# Editing a nanobody against thiamine biosynthesis protein

Target, thiamine biosynthesis protein: MKITLNDEPFECPEAMTVETLLNQINRFQPGTALAINQTIIPHATWSQHQVQDGDDILLFQAIAGG

Starting nanobody, numbered sequentially: EVQLVESGGGLVQPGGSLRLSCAASGFTFDPDIVIGWVRRAPGKGEELVAYTKLRSGRTDYADSVKGRFTISADISKNTAYLQMNSLRVEDTAVYYCAKLSIGPKSLSAHWGQGTLVTVSS

The two are predicted to dock like this:
């Protein structure tokens, strides 16, 4: 499965939720916001939102330590 | 170093307007940047309220602010703006400007220090 993460190609080896994706890339932490396909995805829905082939994801995550 | 400094927050009555500014230093606005505004209300997590991709000029807004907030950027001034109209009590939050580099390198964004907006009678 291929997606775009911050306009960079990213390959997901299997179907997963937004929460699972963020955990796998070690980005499920405070100070995180995102949009998928030009739609802002509320934090409360991440555990249920399935990432799909071709999704265009913008991830706004604060740099750790700040 | 990359810095973002938000300003323009304050106390405003419901129905009022504010314009937030996000002045950038340590980098210049270019087509490979996305500028976003994220807010944190008391007792709530982060909410992305608006973003703009500088290359295309594409923008989007949270449903909670559509029709009331407008994001813009002035590349010549290295500054982004959030015009907030018809403010409601639930818009009370610390508002952060965030910069995201689009392209081969970045999963992280730089966030500013925040500016407090209080909407109250």
């Amino acid at each position: 499965m291929k997606i775009t993460l911050n306009d960079e190609p990213f390959e997901c080896p299997e179907a997963m939720t937004v929460e699972t994706l963020l955990n796998q890339i070690n980005r499920f932490q405070p100070g995180t916001a995102l949009a998928i396909n030009q739609t802002i995805i509320p934090h409360a829905t991440w555990s249920q939102h399935q990432v799909q082939d071709g999704d265009d994801i913008l991830l706004f995550q604060a740099i750790a330590g700040g | 170093e990359v810095q973002l400094v938000e300003s323009g927050g304050g106390l405003v009555q419901p129905g009022g307007s504010l314009r937030l500014s996000c002045a950038a230093s340590g980098f210049t606005f270019d087509p490979d940047i996305v500028i976003g505004w994220v807010r944190r209300a008391p007792g709530k997590g982060e909410e992305l309220v608006a973003y703009t991709k500088l290359r295309s000029g594409r923008t989007d807004y949270a449903d909670s602010v559509k029709g009331r907030f407008t994001i813009s950027a002035d590349i010549s001034k290295n500054t982004a703006y959030l015009q907030m109209n018809s403010l409601r009590v639930e818009d009370t939050a610390v508002y952060y400007c965030a910069k995201l580099s689009i392209g081969p390198k970045s999963l992280s964004a730089h966030w500013g220090q925040g500016t407090l907006v209080t909407v109250s009678s």

Every structure and binding outcome described here is computed rather than measured.

## Variant 1: Y51M, K53H, A109Y

In the binder's CDR2, Tyr51 touches target Ala35, Gln38 and Leu58, while Lys53 forms salt bridges with target Asp7 and Asp56. In CDR3, Ala109 pairs backbones with target Gln61.

This variant is predicted to be affinity-lowering and is dropped. No reliable bound arrangement emerges, so the loss of an aromatic ring and a positive charge is only a possible cause.

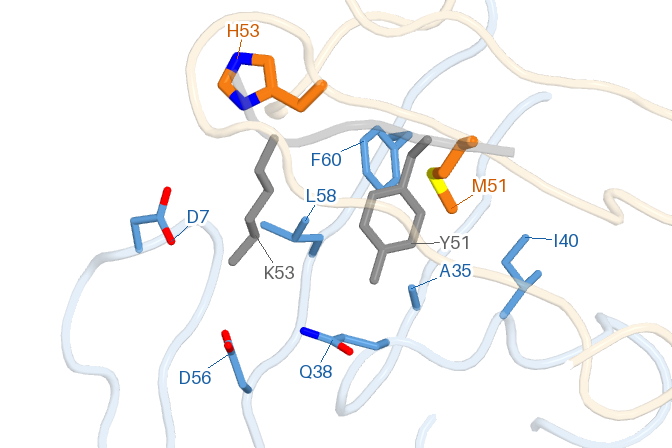
Y51M and K53H, with old side chains gray, new ones orange, and target residues, including Asp7, Gln38 and Leu58, blue. The close-ups each come from a single predicted structure, whose polar contacts are dashed; the text follows the consensus of the predictions, so the two can differ.

## Variant 2: R58K, I102G, L107G

Binder Arg58 meets target Gln38, Ile102 meets target Asn6 and Asp7, and Leu107 meets target Leu5 and Arg27.

Here is what these edits do: they leave predicted affinity about unchanged, and are not kept. Lys58 retains its contact, Gly102 has no stable partner, and Gly107's backbone hydrogen-bonds to target Arg27. The two hydrophobic CDR3 side chains seem dispensable.

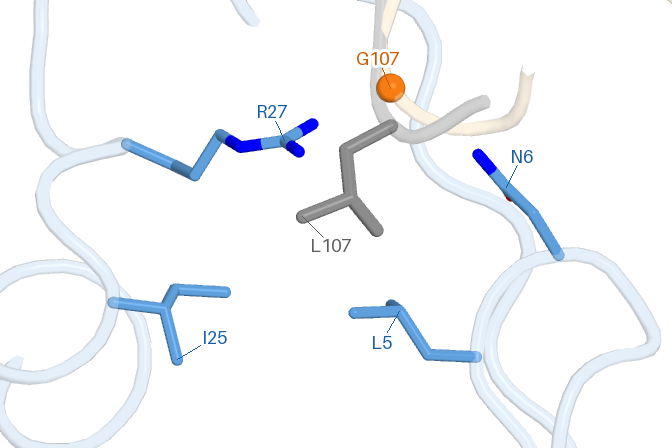
L107G beside target Leu5, Asn6 and Arg27.

## Variant 3: G103D, L107I

Binder Gly103 grazes target Asn6, Asp7 and Glu8, and Leu107 rests against target Leu5 and Arg27.

With these edits installed, the binder is expected to be roughly equivalent, so the starting design stays. Asp103 brushes target Arg27, Ile107 disengages, and backbone hydrogen bonds to target Asn6 and Gln61 disappear. The contacts do not explain why this costs so little.

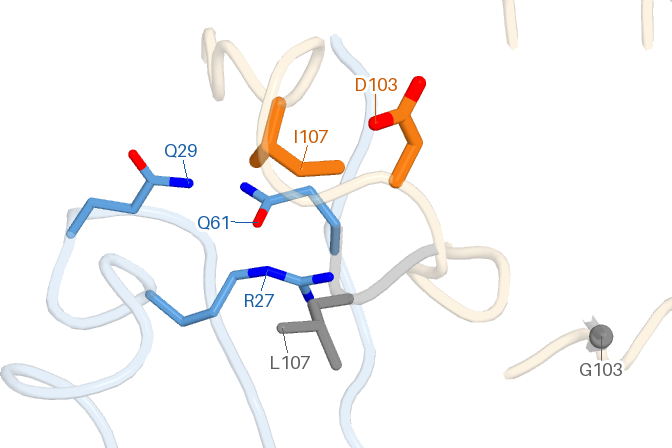
L107I and G103D near target Arg27, Gln29 and Gln61, with the old binder overlaid on the new pose.

## Variant 4: L100I, S108Y

In CDR3, Leu100 contacts target Asn6 and Phe60, and Ser108 contacts target Ile63.

Modelled binding remains comparable, and neither edit is retained. Ile100 keeps only target Phe60, while Tyr108 adds target Arg27. The loss and gain may cancel.

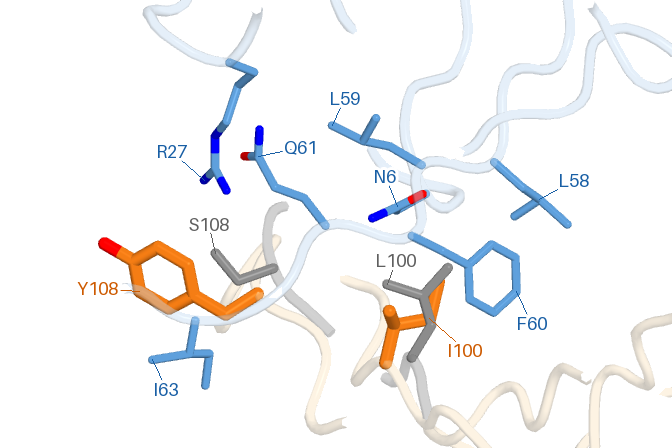
L100I and S108Y with target Asn6, Arg27, Phe60 and Ile63.

## Variant 5: L100D, I102P, L107G

Binder Leu100, Ile102 and Leu107 together cover target Leu5, Asn6, Asp7, Arg27 and Phe60.

The computed effect on binding is about neutral, and the edits are set aside. The new residues make faint contact at most. The binder shifts, perhaps compensating: its Leu4 reaches target Ile63, Arg58 forms a salt bridge with target Asp56, and Lys99 pairs backbones with target Gln61.

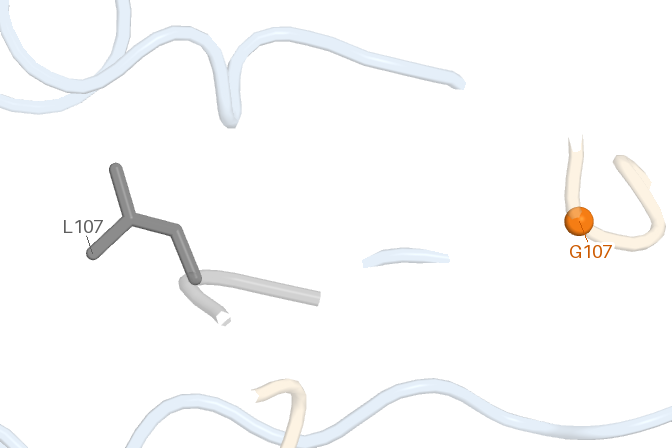
L107G, with the old binder overlaid on the new pose and no target residue close enough to draw.

## Variant 6: V34A, L100N

Val34 in CDR1 and Leu100 in CDR3 both lie against target Phe60, and Leu100 also reaches target Asn6.

This pair improves predicted binding and gives the best design so far. Ala34 now touches target Leu58 and Phe60, and Asn100 touches target Leu58. The pose shifts, adding framework contacts with target Pro30, Ala33 and Ile63 but losing the salt bridge to target Asp56. Less hydrophobic bulk may let the binder settle differently, though neither edit can be credited alone.

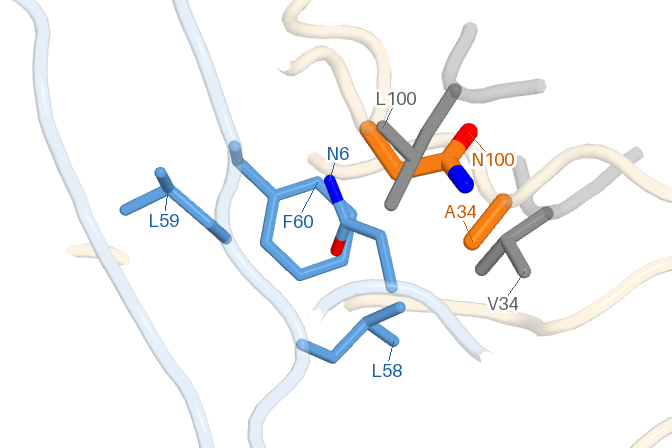
L100N and V34A facing target Leu58 and Phe60.

## Variant 7: K53R, N100L, S108D

Binder Lys53 forms a salt bridge with target Asp7 and, like Asn100, contacts target Leu58. Ser108 skims target Pro30.

This variant is predicted to be affinity-lowering and is discarded. Arg53 preserves both contacts, Leu100 adds target Phe60, and binder Glu46 loses target Pro30. Asp108 lies near target Ala62, Ile63 and Ala64. A charge by that nonpolar stretch, or the restored leucine, could be responsible.

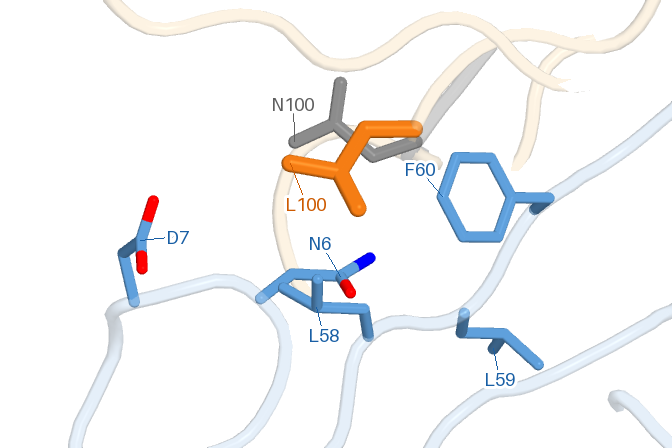
N100L with target Asn6, Leu58 and Phe60.

## Variant 8: S106Y, H110F

In CDR3, Ser106 has no consistent partner, and His110 just reaches target Ala64.

These edits keep expected affinity about the same and are not adopted. Tyr106 meets target Ile63, binder Ile102 gains a backbone hydrogen bond to target Arg27, and Phe110 stays marginal. Extra contacts need not improve a prediction.

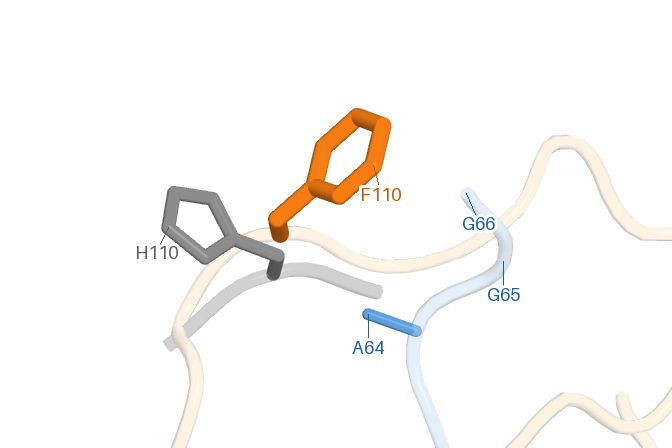
H110F near target Ala64, Gly65 and Gly66.

## Variant 9: K53R, S101Y

Binder Lys53 engages target Asp7 and Leu58. Ser101 makes backbone hydrogen bonds with target Asn6 and Leu59.

With these edits installed, the binder is predicted to be superior and becomes the best design so far. Arg53 keeps the salt bridge and packing, while Tyr101 keeps only the bond to target Leu59. These contacts do not explain the gain, and neither edit is tested alone.

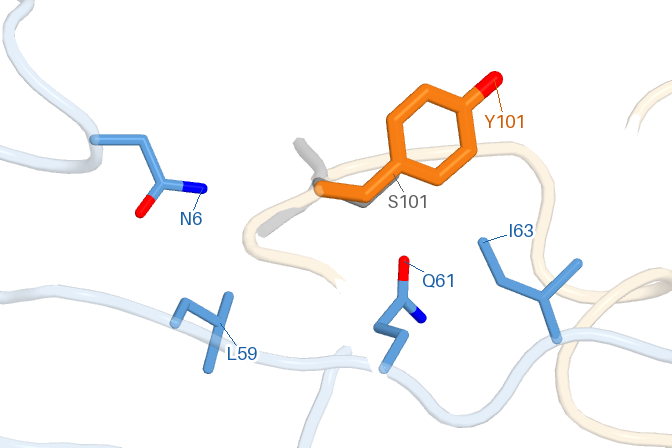
S101Y among target Asn6, Leu59, Gln61 and Ile63.

## Variant 10: N100F, L107Y

Binder Asn100 sits against target Leu58, and Leu107 lightly brushes target Ala62 and Ala64.

Predicted binding deteriorates sharply, and the variant is dropped. Its placement on the target is uncertain. A ring at position 100 may crowd the target strand carrying Leu58, although Tyr107 could contribute.

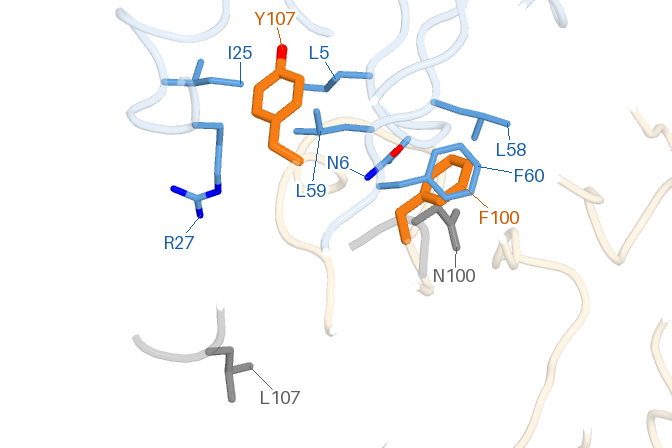
L107Y and N100F overlaid on the earlier pose, near target Arg27, Leu58 and Phe60.

## Variant 11: N100L, K105L

In CDR3, Asn100 contacts target Leu58, and Lys105 contacts target Gln29.

The computed effect is strongly unfavorable, so both edits are rejected. Leu100 touches target Asn6 and Leu58, and Leu105's backbone bonds to target Arg27, but the framework loses target Pro30, Gly31 and Gly65. Both returns to Leu100 coincide with losing target Pro30, suggesting that leucine disturbs how the binder sits.

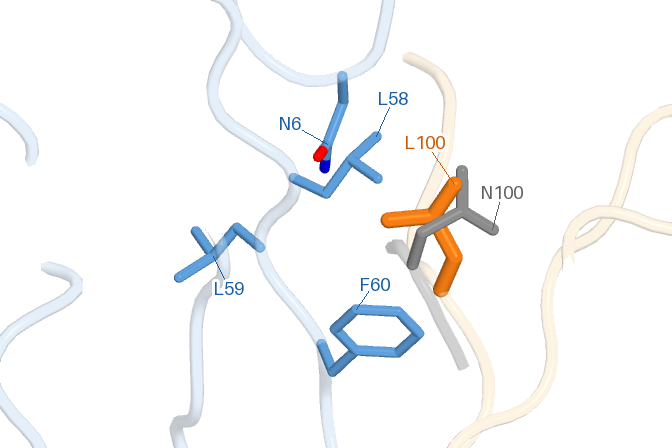
N100L beside target Asn6, Leu58, Leu59 and Phe60.

## Variant 12: Y51W, N100S, K105A

Binder Tyr51 spans target Ala35, Gln38, Ile40, Leu58 and Phe60, and hydrogen-bonds to the Gln38 backbone. Binder Asn100 and Lys105 touch target Leu58 and Gln29, respectively.

This combination impairs modelled binding and is not kept. Trp51 covers the same patch without the hydrogen bond, Ser100 keeps its contact, and Ala105 only grazes target Arg27. Losing tyrosine's hydroxyl is one plausible cause.

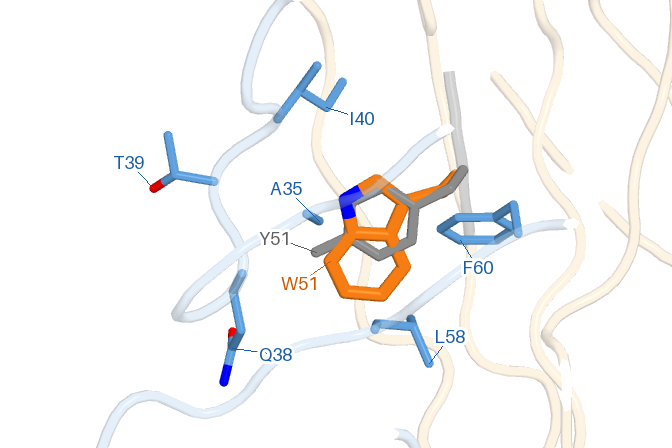
Y51W against target Ala35, Gln38, Ile40, Leu58 and Phe60.

## Variant 13: Y101D, I102P

Binder Tyr101 pairs backbones with target Leu59, and Ile102 touches target Leu5, Asn6 and Leu59.

This variant is predicted to be roughly affinity-preserving, and the best design so far stands. Asp101 makes only glancing contact, but Pro102 meets target Gln61 and binder Trp111 hydrogen-bonds to the backbone of target Pro30, possibly offsetting the losses.

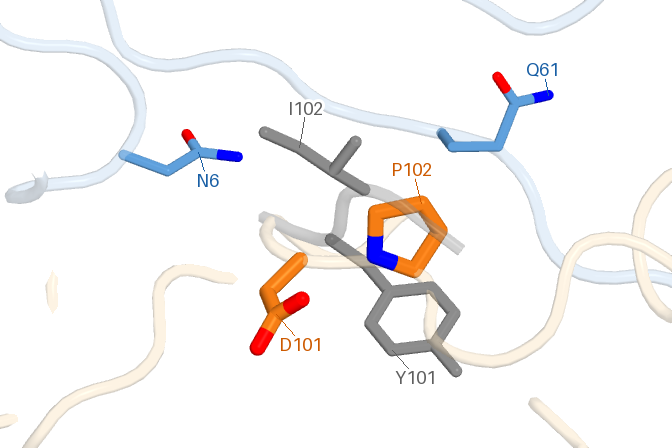
I102P and Y101D near target Asn6 and Gln61, with the old binder overlaid on the new pose.

## Variant 14: A34I, R58S

Binder Ala34 faces target Leu58 and Phe60, while Arg58 lies along target Gln38 and hydrogen-bonds to it.

Here is what these edits do: they greatly lower predicted affinity, and are discarded. No dependable complex is obtained. Branched isoleucine may overfill the space at position 34, and serine may be too short to replace arginine.

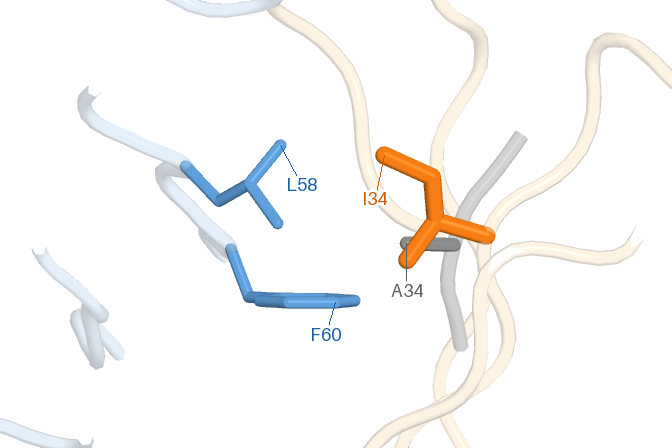
A34I facing target Leu58 and Phe60.

## Variant 15: D32R, N100H

Asp32 in CDR1 sits at the fringe of target Asp7, and binder Asn100 contacts target Leu58.

With these edits installed, the binder is expected to be far inferior and is dropped. It cannot be placed with confidence. A ring at position 100 is again suspect, though the charge reversal at 32 may also matter.

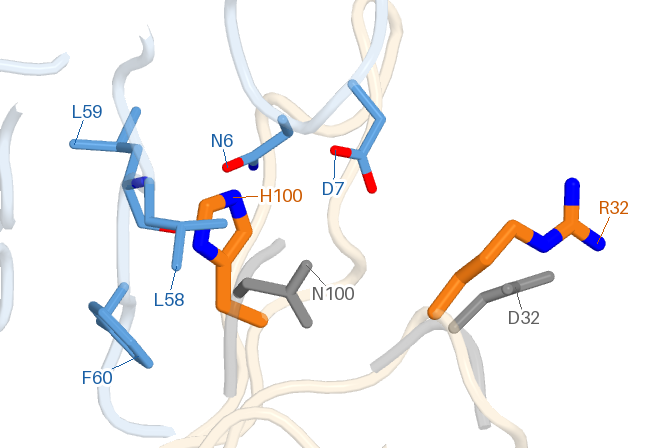
N100H and D32R overlaid on the earlier pose, near target Asp7, Leu58 and Phe60.

## Variant 16: D32E, N100Y, L107V

Binder Asn100 touches target Leu58, whereas Asp32 only skims target Asp7, and Leu107 target Ala62 and Ala64.

Computed binding deteriorates greatly, and nothing carries forward. The bound arrangement is again unresolved. Because the other two edits are conservative and peripheral, crowding by Tyr100 is the likeliest reading.

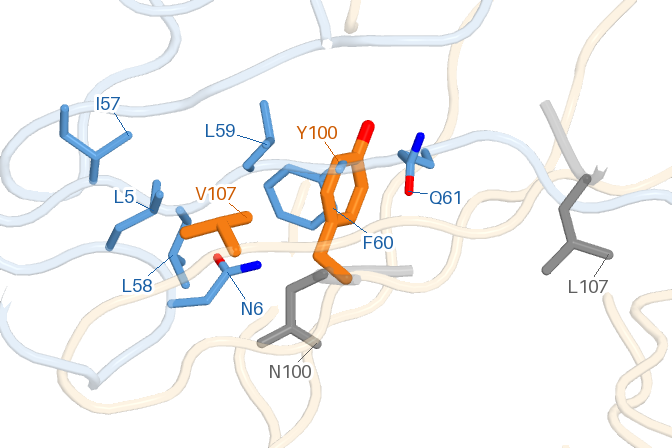
N100Y and L107V overlaid on the earlier pose, near target Asn6, Leu58 and Phe60.

## Variant 17: D30N, G103I, P104S

Binder Asp30 and Pro104 have no lasting target contacts. Gly103, in CDR3, makes a backbone hydrogen bond to target Arg27.

The predicted effect is strongly favorable, making this the best design so far. Ile103 keeps that bond, adds another to target Glu8, and nestles against target Leu5 and Asn6. Asn30 remains unengaged, and Ser104 grazes target Glu8. Binder Tyr101 trades its bond to target Leu59 for packing. The new hydrophobic side chain at 103 may drive the gain, but removing proline could also reshape the loop.

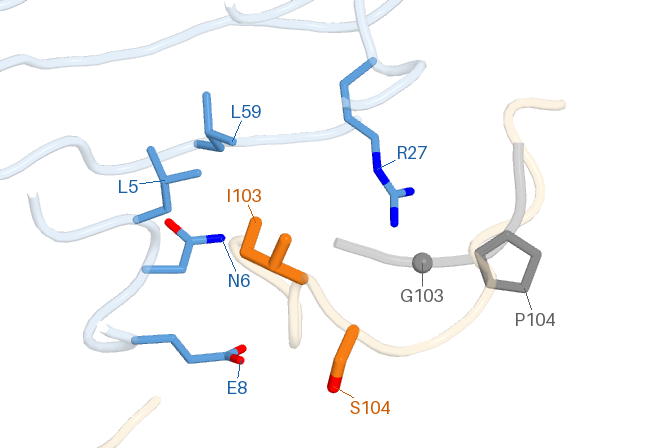
G103I and P104S near target Leu5, Asn6, Glu8 and Arg27, with the old binder overlaid on the new pose.

## Variant 18: A98T, Y101K

Binder Ala98 touches target Gln61 and Ala62. Tyr101 lies against target Arg27, Leu59, Phe60 and Gln61, with a backbone hydrogen bond to target Asn6.

This pair severely impairs predicted binding and is rejected. Thr98 touches target Phe60 and Lys101 forms a salt bridge with target Asp7, but binder Ile103 loses target Leu5, Asn6 and Glu8. The loop appears to rearrange at a cost the salt bridge cannot repay.

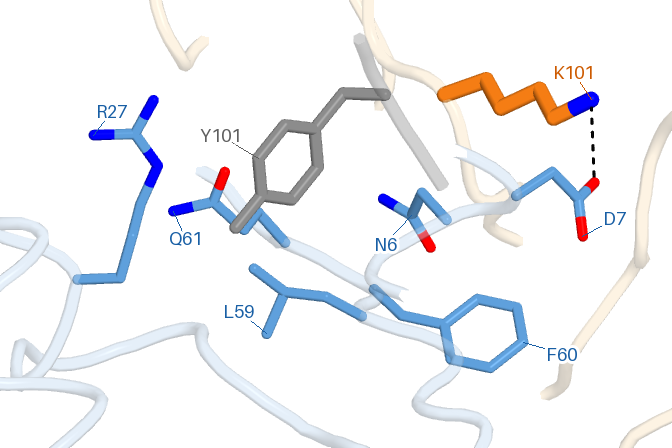
Y101K among target Asn6, Asp7, Arg27 and Leu59.

## What this target wants from a binder

Variant 17 is the overall best, carrying D30N, V34A, K53R, L100N, S101Y, G103I and P104S. It is predicted to bind far better than the start, with moderate confidence in its interface.

Final sequence: EVQLVESGGGLVQPGGSLRLSCAASGFTFNPDIAIGWVRRAPGKGEELVAYTRLRSGRTDYADSVKGRFTISADISKNTAYLQMNSLRVEDTAVYYCAKNYIISKSLSAHWGQGTLVTVSS

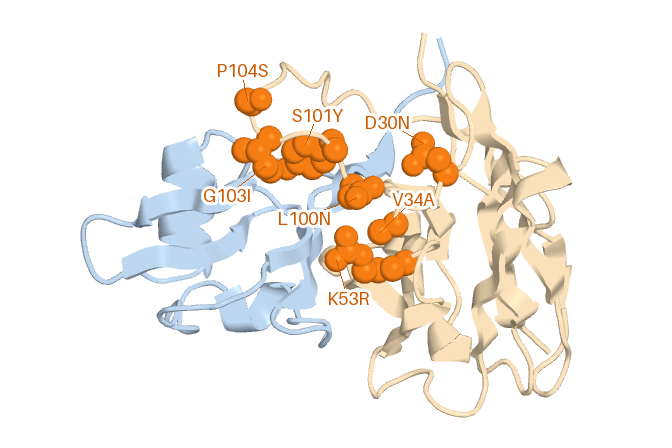
The final complex, with the target pale blue, the binder pale orange, and side chains that differ from the start as orange spheres.

The predictions favor compact binder residues, Ala34 and Asn100, over the hydrophobic patch at target Leu58 and Phe60. Beside them, binder Tyr51 supplies an aromatic face and a hydrogen bond to target Gln38. The favored designs keep a positive side chain at binder position 53 for target Asp7, and a long polar one at 58 for target Gln38. In CDR3, the best combination places aromatic Tyr101 along target Leu59 to Gln61 and hydrophobic Ile103 against target Leu5 and Asn6. Framework Glu46, Leu48 and Trp111 complete the interface but are never edited, while binder positions 102, 106 and 110 tolerate the changes tried.

The predictions argue against rings at binder position 100, or leucine there once Ala34 is present. They also disfavor the variants that enlarge Ala34, replace Tyr51 or dislodge Ile103. Since every edit is made alongside others, these preferences are inferred from combinations.